Substitutions in a nanobody against a Cellulomonas DUF3806 protein

The target was the DUF3806 domain-containing protein from Cellulomonas: MPLFRRTPRPTDGSVVPTPHGPAGAEHVDAEPVLASLNAAELVWTAQQRALVEELCDGSLDAQAVGDLFDRVQATWRATDDRPDPEPLVNAFGVALGDLLVQRVPGLAWASRTDGSGTQLVLTHPTGGLLLFPITAVGDEWGAAPERWFVATVHRSAGTALATLAAGQPEAGTPAGTEAPPA

The starting nanobody, numbered sequentially along its chain, was: EVQLVESGGGVVQPGGSLRLSCAASGFIIFLSDLYWYRQAAGIERELIASINIDGDKDYVKSVKGRFTISRDNSENTMYLQMNSLRAEDTGLYYCAKSRGNKEMPADFGPPDHVYWGQGTLVTVSS

Here is the predicted structure of the unmutated complex.
């Protein structure tokens, strides 16, 4: 079982918001908790990292991983018996996160726990940055245009850096705001 | 760690069929170029079939039309379906993966560039 999933999915793609209120029983709408990765999360993340790094031997960079992503997604779309994309999404999601960590000083993996469960995210010590690289890959899987992965590395890193530069006096803004494309 | 484990070898009559399996761990077969080799006694290993990351399959002439390479991505397993077996198909069958995203060399290359399974023996005898 994967260490983490994007928010729980209904069987047929519908999303039903969880009720919130004092009569709602045990479901607590608690503030998210961020923590360093625990031992299991570190092992899981290292396993995902190794899957892509091995394939990009000596050329592990945004372009090399992005070319691999485009090629794998194209093959996945063309295959009659398409595999479950979750292992692919996890591998490329960790790769995306790692490439962002390389580009944005201080950005680090963290575990984010709320009432829905635990997600692996990227965060910055000054606050104001919260990125979901695994979810980003999952949301685009199968429909990502050519060069989407490499463009996302550059766009998200650029937005994060701009947020950090501007947000010191004004609190940071999460990545995904109007960054120029790479 | 990368591991490849072959199974499905055995003794079969000429004209018979076998399906070899190559169970993979430590990598995703859908992300990999994969290969079947065979080795008869006293001969160097020869490449007989491949499937690449794009899904393209290739075969040497001696097996084309008789052998089919495939993947079951849900089981992370590659297969070699061998039909119309002949005595000259007798040998030790290996699955292989190149290190990184490199194509397999025409020869075996340095050992640190290829991951091999342990092999499964196929004997075709009357």
């Amino acid at each position: 079982m994967p260490l983490f999933r994007r928010t729980p999915r209904p069987t047929d793609g519908s999303v039903v918001p969880t009720p919130h209120g004092p009569a709602g029983a045990e479901h607590v709408d608690a503030e998210p908790v961020l923590a360093s990765l625990n031992a299991a999360e570190l092992v899981w993340t290292a396993q995902q990292r190794a899957l892509v790094e091995e394939l990009c031997d000596g050329s592990l960079d945004a372009q090399a991983v992005g070319d691999l992503f485009d090629r794998v997604q194209a093959t996945w779309r063309a295959t009659d018996d398409r595999p479950d994309p979750e292992p692919l999404v996890n591998a490329f999601g960790v790769a995306l996160g790692d490439l962002l960590v390389q580009r944005v000083p201080g950005l680090a993996w963290a575990s984010r726990t709320d009432g829905s469960g635990t997600q692996l995210v990227l965060t910055h010590p000054t606050g104001g940055l919260l990125l979901f690289p695994i979810t980003a890959v999952g949301d685009e899987w199968g429909a990502a245009p050519e060069r989407w992965f490499v463009a996302t590395v550059h766009r998200s890193a650029g937005t994060a850096l701009a947020t950090l530069a501007a947000g010191q006096p004004e609190a940071g803004t999460p990545a995904g705001t109007e960054a120029p494309p790479a | 760690e990368v591991q490849l484990v072959e199974s499905g070898g055995g003794v079969v009559q000429p004209g018979g069929s076998l399906r070899l399996s190559c169970a993979a761990s430590g990598f995703i077969i859908f992300l990999s170029d994969l290969y079947w080799y065979r080795q008869a006694a006293g001969i160097e290993r020869e490449l007989i079939a491949s499937i690449n990351i794009d899904g393209d399959k290739d075969y040497v002439k001696s097996v084309k039309g008789r052998f089919t390479i495939s993947r079951d991505n849900s089981e992370n397993t590659m297969y070699l379906q061998m039909n119309s077996l002949r005595a000259e198909d007798t040998g030790l069958y290996y699955c292989a993966k190149s290190r990184g995203n490199k194509e397999m060399p025409a020869d075996f290359g340095p050992p640190d560039h290829v991951y091999w399974g342990q092999g499964t023996l196929v004997t075709v005898s009357s």

All structures and effects on binding were computed, and none was tested by experiment.

1. The first step, I28V/F30W/I53M, underperformed the starting design in silico. It reshaped hydrophobic side chains in the binder's CDR1 and CDR2 loops, but neither design had a reliable placement on the target, so contacts could not explain the difference. The starting design remained the current lead.

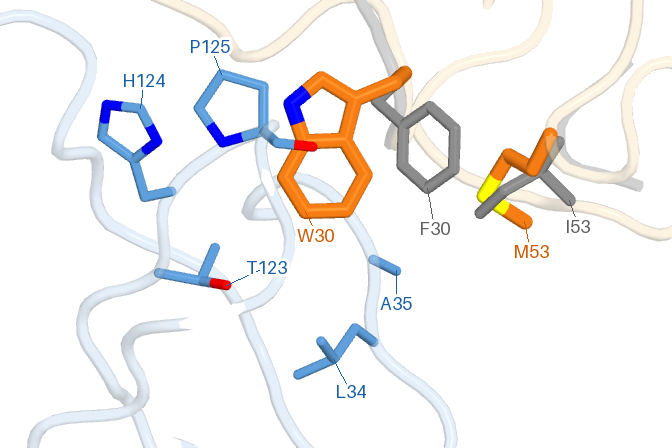
F30W and I53M near target Leu34, Ala35, Thr123, His124 and Pro125, with the old binder overlaid on the new pose (old side chains gray, new ones orange, target residues blue). Here and below, any dashes link polar atoms that lie close in one sampled model; only those that persist from model to model count as bonds in the text.

2. F27N/L31V, in CDR1, was predicted to be deleterious. Both substitutions reduced hydrophobic surface, though with the binding geometry still uncertain, no particular lost contact could be blamed.

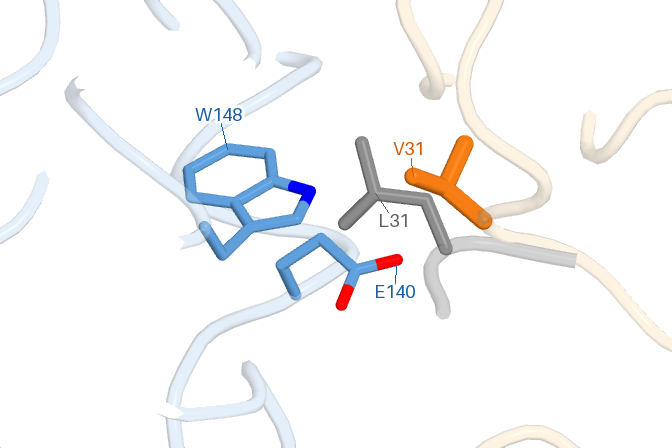
L31V near target Glu140 and Trp148, with the old binder overlaid on the new pose.

3. I28F/K57T was computed to be strongly favorable and became the current lead. The model now settled on a definite pose, with Phe28 of CDR1 resting against the target's helical residues Leu51, Pro87 and Leu88. Thr57, in CDR2, made no lasting contact. An aromatic ring plausibly covered this hydrophobic patch better than isoleucine could, although the substitutions were not tested separately.

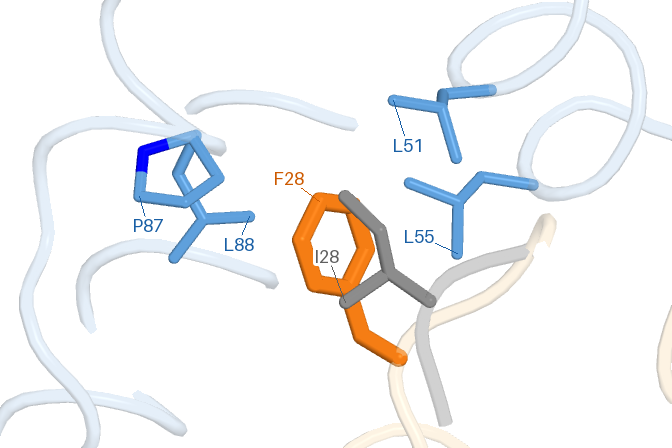
I28F beside target Leu51, Leu55, Pro87 and Leu88.

4. N101F/P111E, in CDR3, outperformed the current lead in silico and was kept. Binder Asn101 had only grazed target Glu54 and Leu55, whereas Phe101 lay against target Leu55, Leu68 and Arg71. Binder position 111 had no steady partner before or after, and binder Lys97 lost its packing with target Glu54. The likeliest source of the gain was the ring, which suited the leucines and the arginine's aliphatic stem.

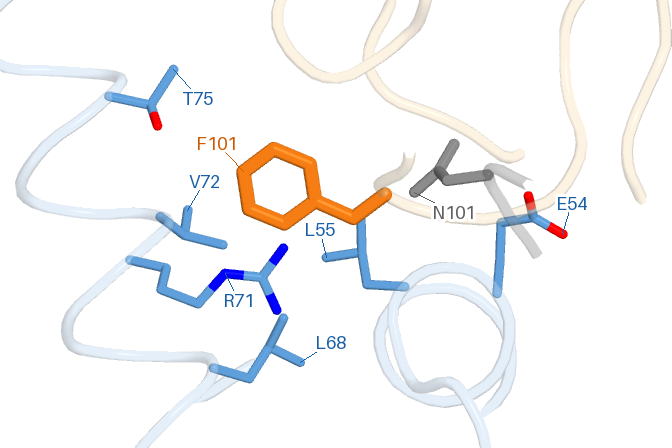
N101F among target Glu54, Leu55, Leu68, Arg71, Val72 and Thr75.

5. N52F/K102S was far inferior by the score. Neither Asn52 in CDR2 nor Lys102 in CDR3 had consistently touched the target, yet the variant could no longer be placed reliably. The contacts did not account for this.

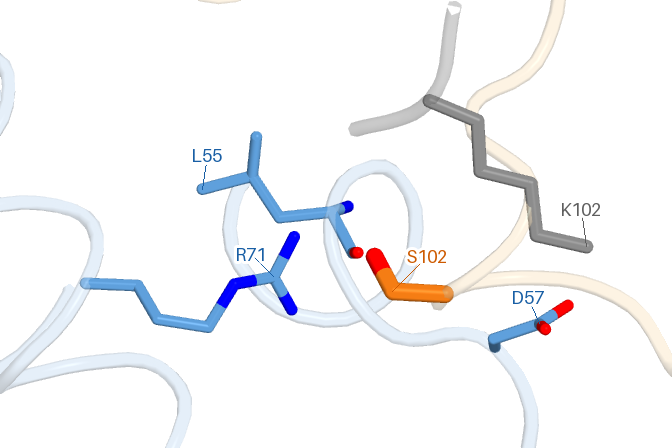
K102S near target Leu55, Asp57 and Arg71, with the variant overlaid on the earlier pose.

6. For F30W/F101N, the predicted effect was strongly deleterious. Binder Phe30 had nestled against target Thr75, Trp76, Pro83 and Leu88, and binder Phe101 against target Leu55, Leu68 and Arg71; afterward the pose was uncertain. Since Asn101 had been compatible with a definite pose in step 3, the bulkier Trp30 may have added to the cost of losing the CDR3 ring.

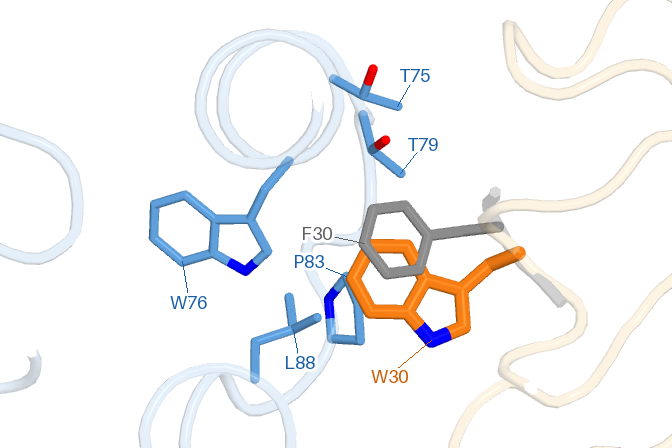
F30W beside target Thr75, Trp76, Thr79, Pro83 and Leu88.

7. F28P/F30W/K102S underperformed by a wide margin in silico. It replaced both CDR1 rings that met target Leu88, along with a CDR3 lysine lacking steady contacts, and no trustworthy pose emerged. Proline probably could not cover target Leu51 and Pro87 as phenylalanine had, but its share of the loss was unknown.

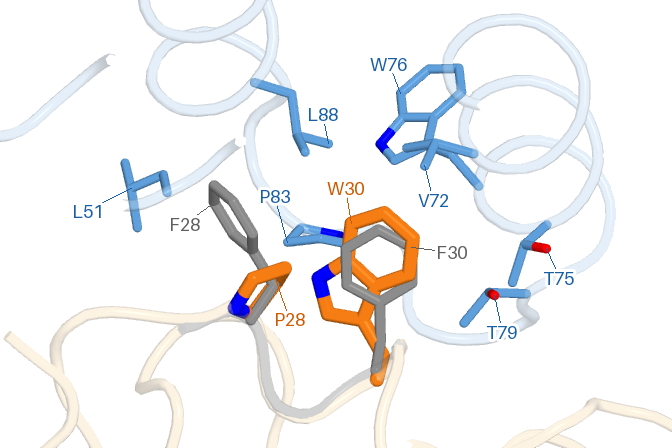
F30W and F28P near target Leu51, Val72, Thr75, Trp76, Thr79, Pro83 and Leu88, with the variant overlaid on the earlier pose.

8. I53Q/K102Q was computed to be highly unfavorable. Ile53 in CDR2 had merely brushed target Thr75, and binder Lys102 had no regular partner. Such sparse contacts left it unclear why the glutamine variant lacked a dependable pose.

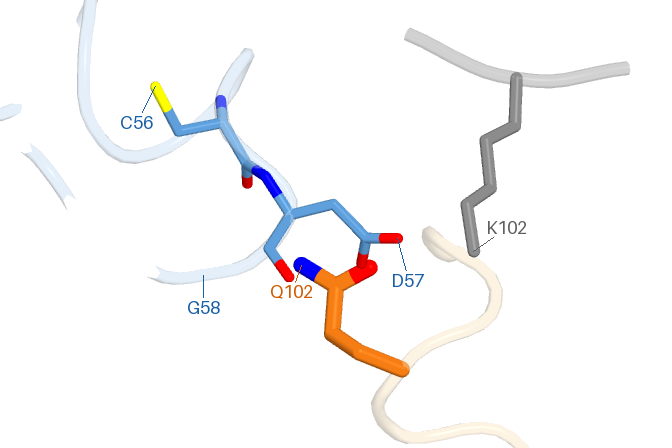
K102Q near target Cys56, Asp57 and Gly58, with the variant overlaid on the earlier pose.

9. I53V/R99K was predicted to be beneficial and was carried forward. Like their predecessors, Val53 in CDR2 lightly touched target Thr75, and Lys99 in CDR3 skimmed target Glu54. Binder Phe101 meanwhile lost its contact with target Leu68. Both substitutions preserved chemical character in a smaller side chain, but the contacts gave no clear reason for the gain.

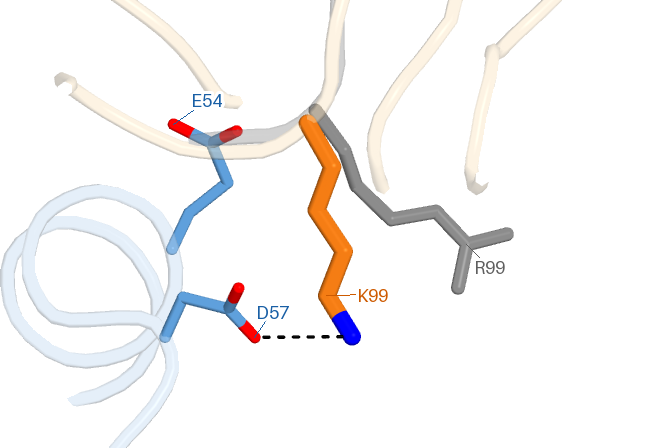
R99K beside target Glu54 and Asp57.

10. By the score, G26L/Y115A was markedly inferior. In CDR1, Gly26 had grazed target Leu51 and Glu54, while Leu26 grazed only Leu51; in CDR3, Ala115 gave up the tyrosine's light touch on Glu54. Binder Phe101 also came off target Leu55. In the framework, Asn73 traded packing with target Pro83 for Thr79 and altered its hydrogen bonding to target Asp81, which gained a backbone hydrogen bond to binder Ser74. These scattered changes suggested that the whole binder had shifted.

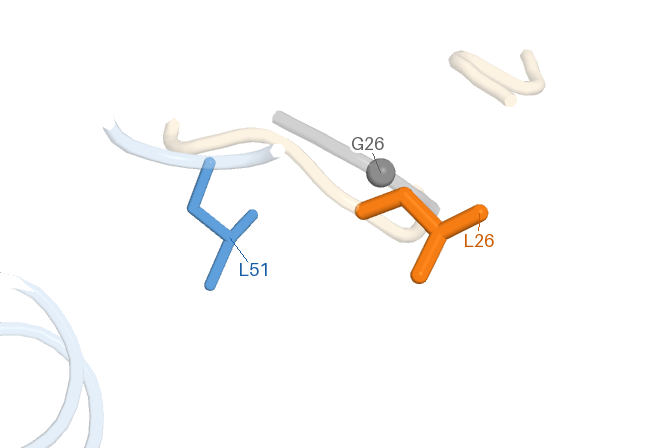
G26L beside target Leu51.

11. The computed effect of F30W/K102S/E103L was very unfavorable. Binder Glu103 had leaned on target Arg71, with binder Lys102 just reaching it, and binder Phe30 had occupied the patch around target Trp76. The variant had no reliable pose. Crowding that patch or removing an acid beside the arginine could each have contributed.

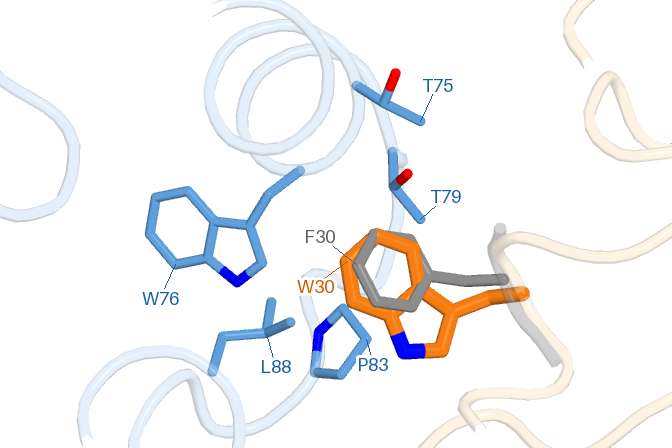
F30W with target Thr75, Trp76, Thr79, Pro83 and Leu88.

12. A106D/G109P/H113N was superior by the score and became the current lead. None of these CDR3 positions held a steady target contact before or after. Proline might have stiffened the loop, but the interface itself offered no explanation.

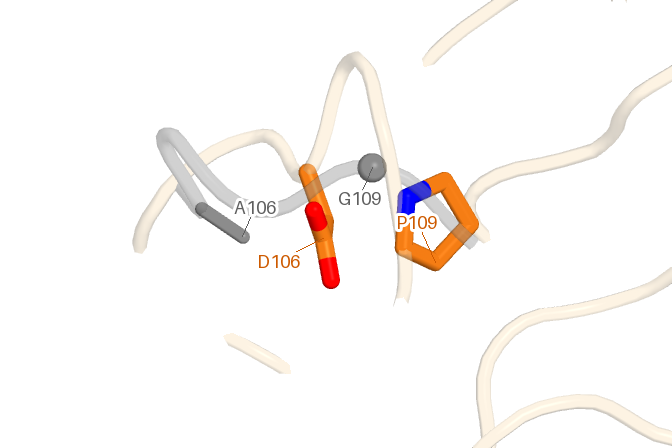
A106D and G109P, with no target residue close enough to be drawn.

13. F28L/E103P was predicted to be severely deleterious. Binder Leu28 still met target Leu88 but missed Leu51 and Pro87, which the ring had reached. Binder Pro103 lost both the packing and the salt bridge that glutamate had made with target Arg71. Reduced hydrophobic coverage and a missing charge pair were both plausible causes.

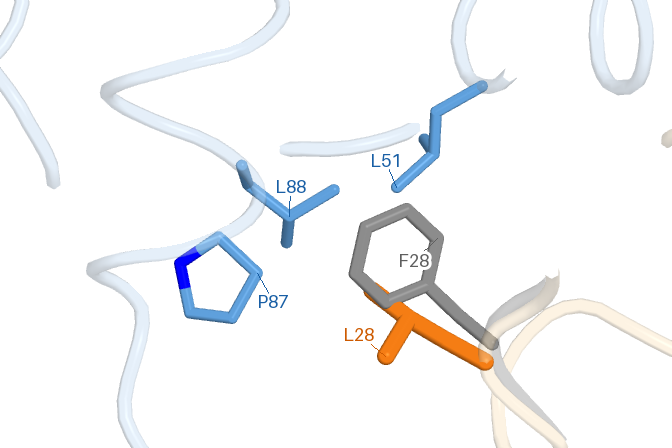
F28L beside target Leu51, Pro87 and Leu88.

14. In silico, F27V/L31K greatly underperformed the current lead. In CDR1, Phe27 had only skirted target Leu51 and Glu54, but Leu31 had sat snugly against target Leu55, Val72 and Thr75. The pose became uncertain, perhaps because lysine would have had to bury a charge on this largely nonpolar surface.

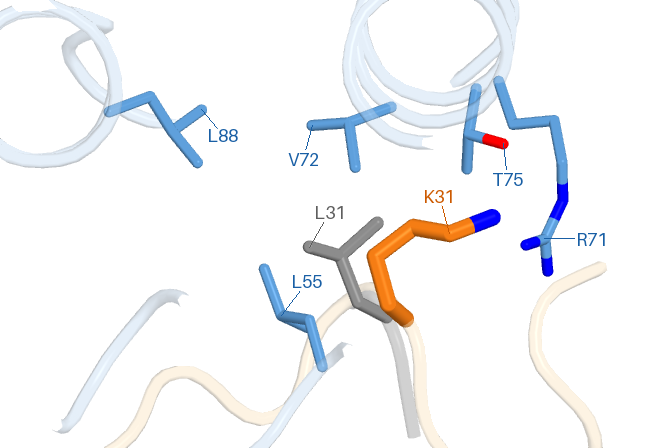
L31K near target Leu55, Arg71, Val72, Thr75 and Leu88, with the variant overlaid on the earlier pose.

15. F28E/F30N/G100N was computed to be strongly unfavorable. Polar side chains replaced the CDR1 rings around target Leu88, and asparagine replaced the CDR3 glycine whose backbone had hydrogen-bonded to target Glu54. No convincing pose remained, most likely because the new CDR1 residues were poorly matched to a hydrophobic surface.

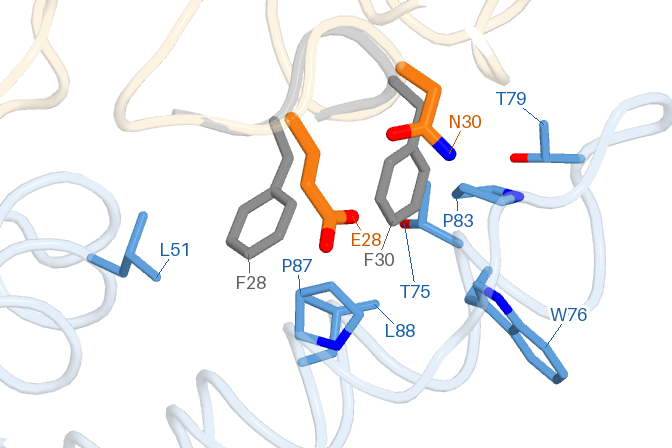
F30N and F28E near target Leu51, Thr75, Trp76, Thr79, Pro83, Pro87 and Leu88, with the variant overlaid on the earlier pose.

The best design overall came from step 12 and carried I28F/I53V/K57T/R99K/N101F/A106D/G109P/P111E/H113N. It was far superior to the start by the score, with a confidently predicted interface. Its sequence was: EVQLVESGGGVVQPGGSLRLSCAASGFFIFLSDLYWYRQAAGIERELIASINVDGDTDYVKSVKGRFTISRDNSENTMYLQMNSLRAEDTGLYYCAKSKGFKEMPDDFPPEDNVYWGQGTLVTVSS

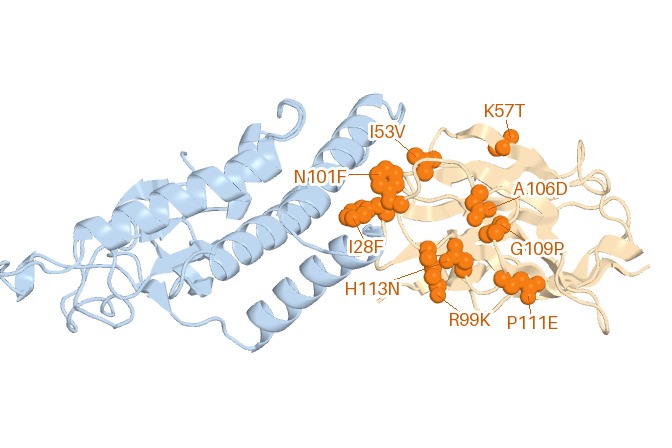
The final complex, with the target pale blue, the binder pale orange and side chains that differ from the start as orange spheres.

The predictions favored a binder that laid hydrophobic side chains across a mostly helical face of the target. In CDR1, that meant Phe28 against target Leu51, Pro87 and Leu88; Phe30 against target Thr75, Trp76, Pro83 and Leu88; and Leu31 against target Leu55, Val72 and Thr75. CDR3 supplied another ring, Phe101, which in the final model covered target Leu55, Leu68, Arg71 and Val72 while its backbone hydrogen-bonded to Leu55 and Arg71.

Around this core, the models favored complementary polar partners. Binder Glu103 formed a salt bridge with target Arg71, and binder Lys97 formed one with target Glu54, which also met the binder's Val2 and Gly100 backbone. Framework Asn73 engaged the target loop at Asp81 and Pro83, although binder Asp72 left a like charge close to Asp81.

The predictions disfavored variants with smaller or polar residues at binder positions 28, 30, 31 and 101, tryptophan at 30, or no acid at 103. Variants that replaced binder Lys102, or Gly26 together with Tyr115, also fared poorly despite those residues' slight contacts. Because substitutions always came in groups, each single-position preference remained an inference.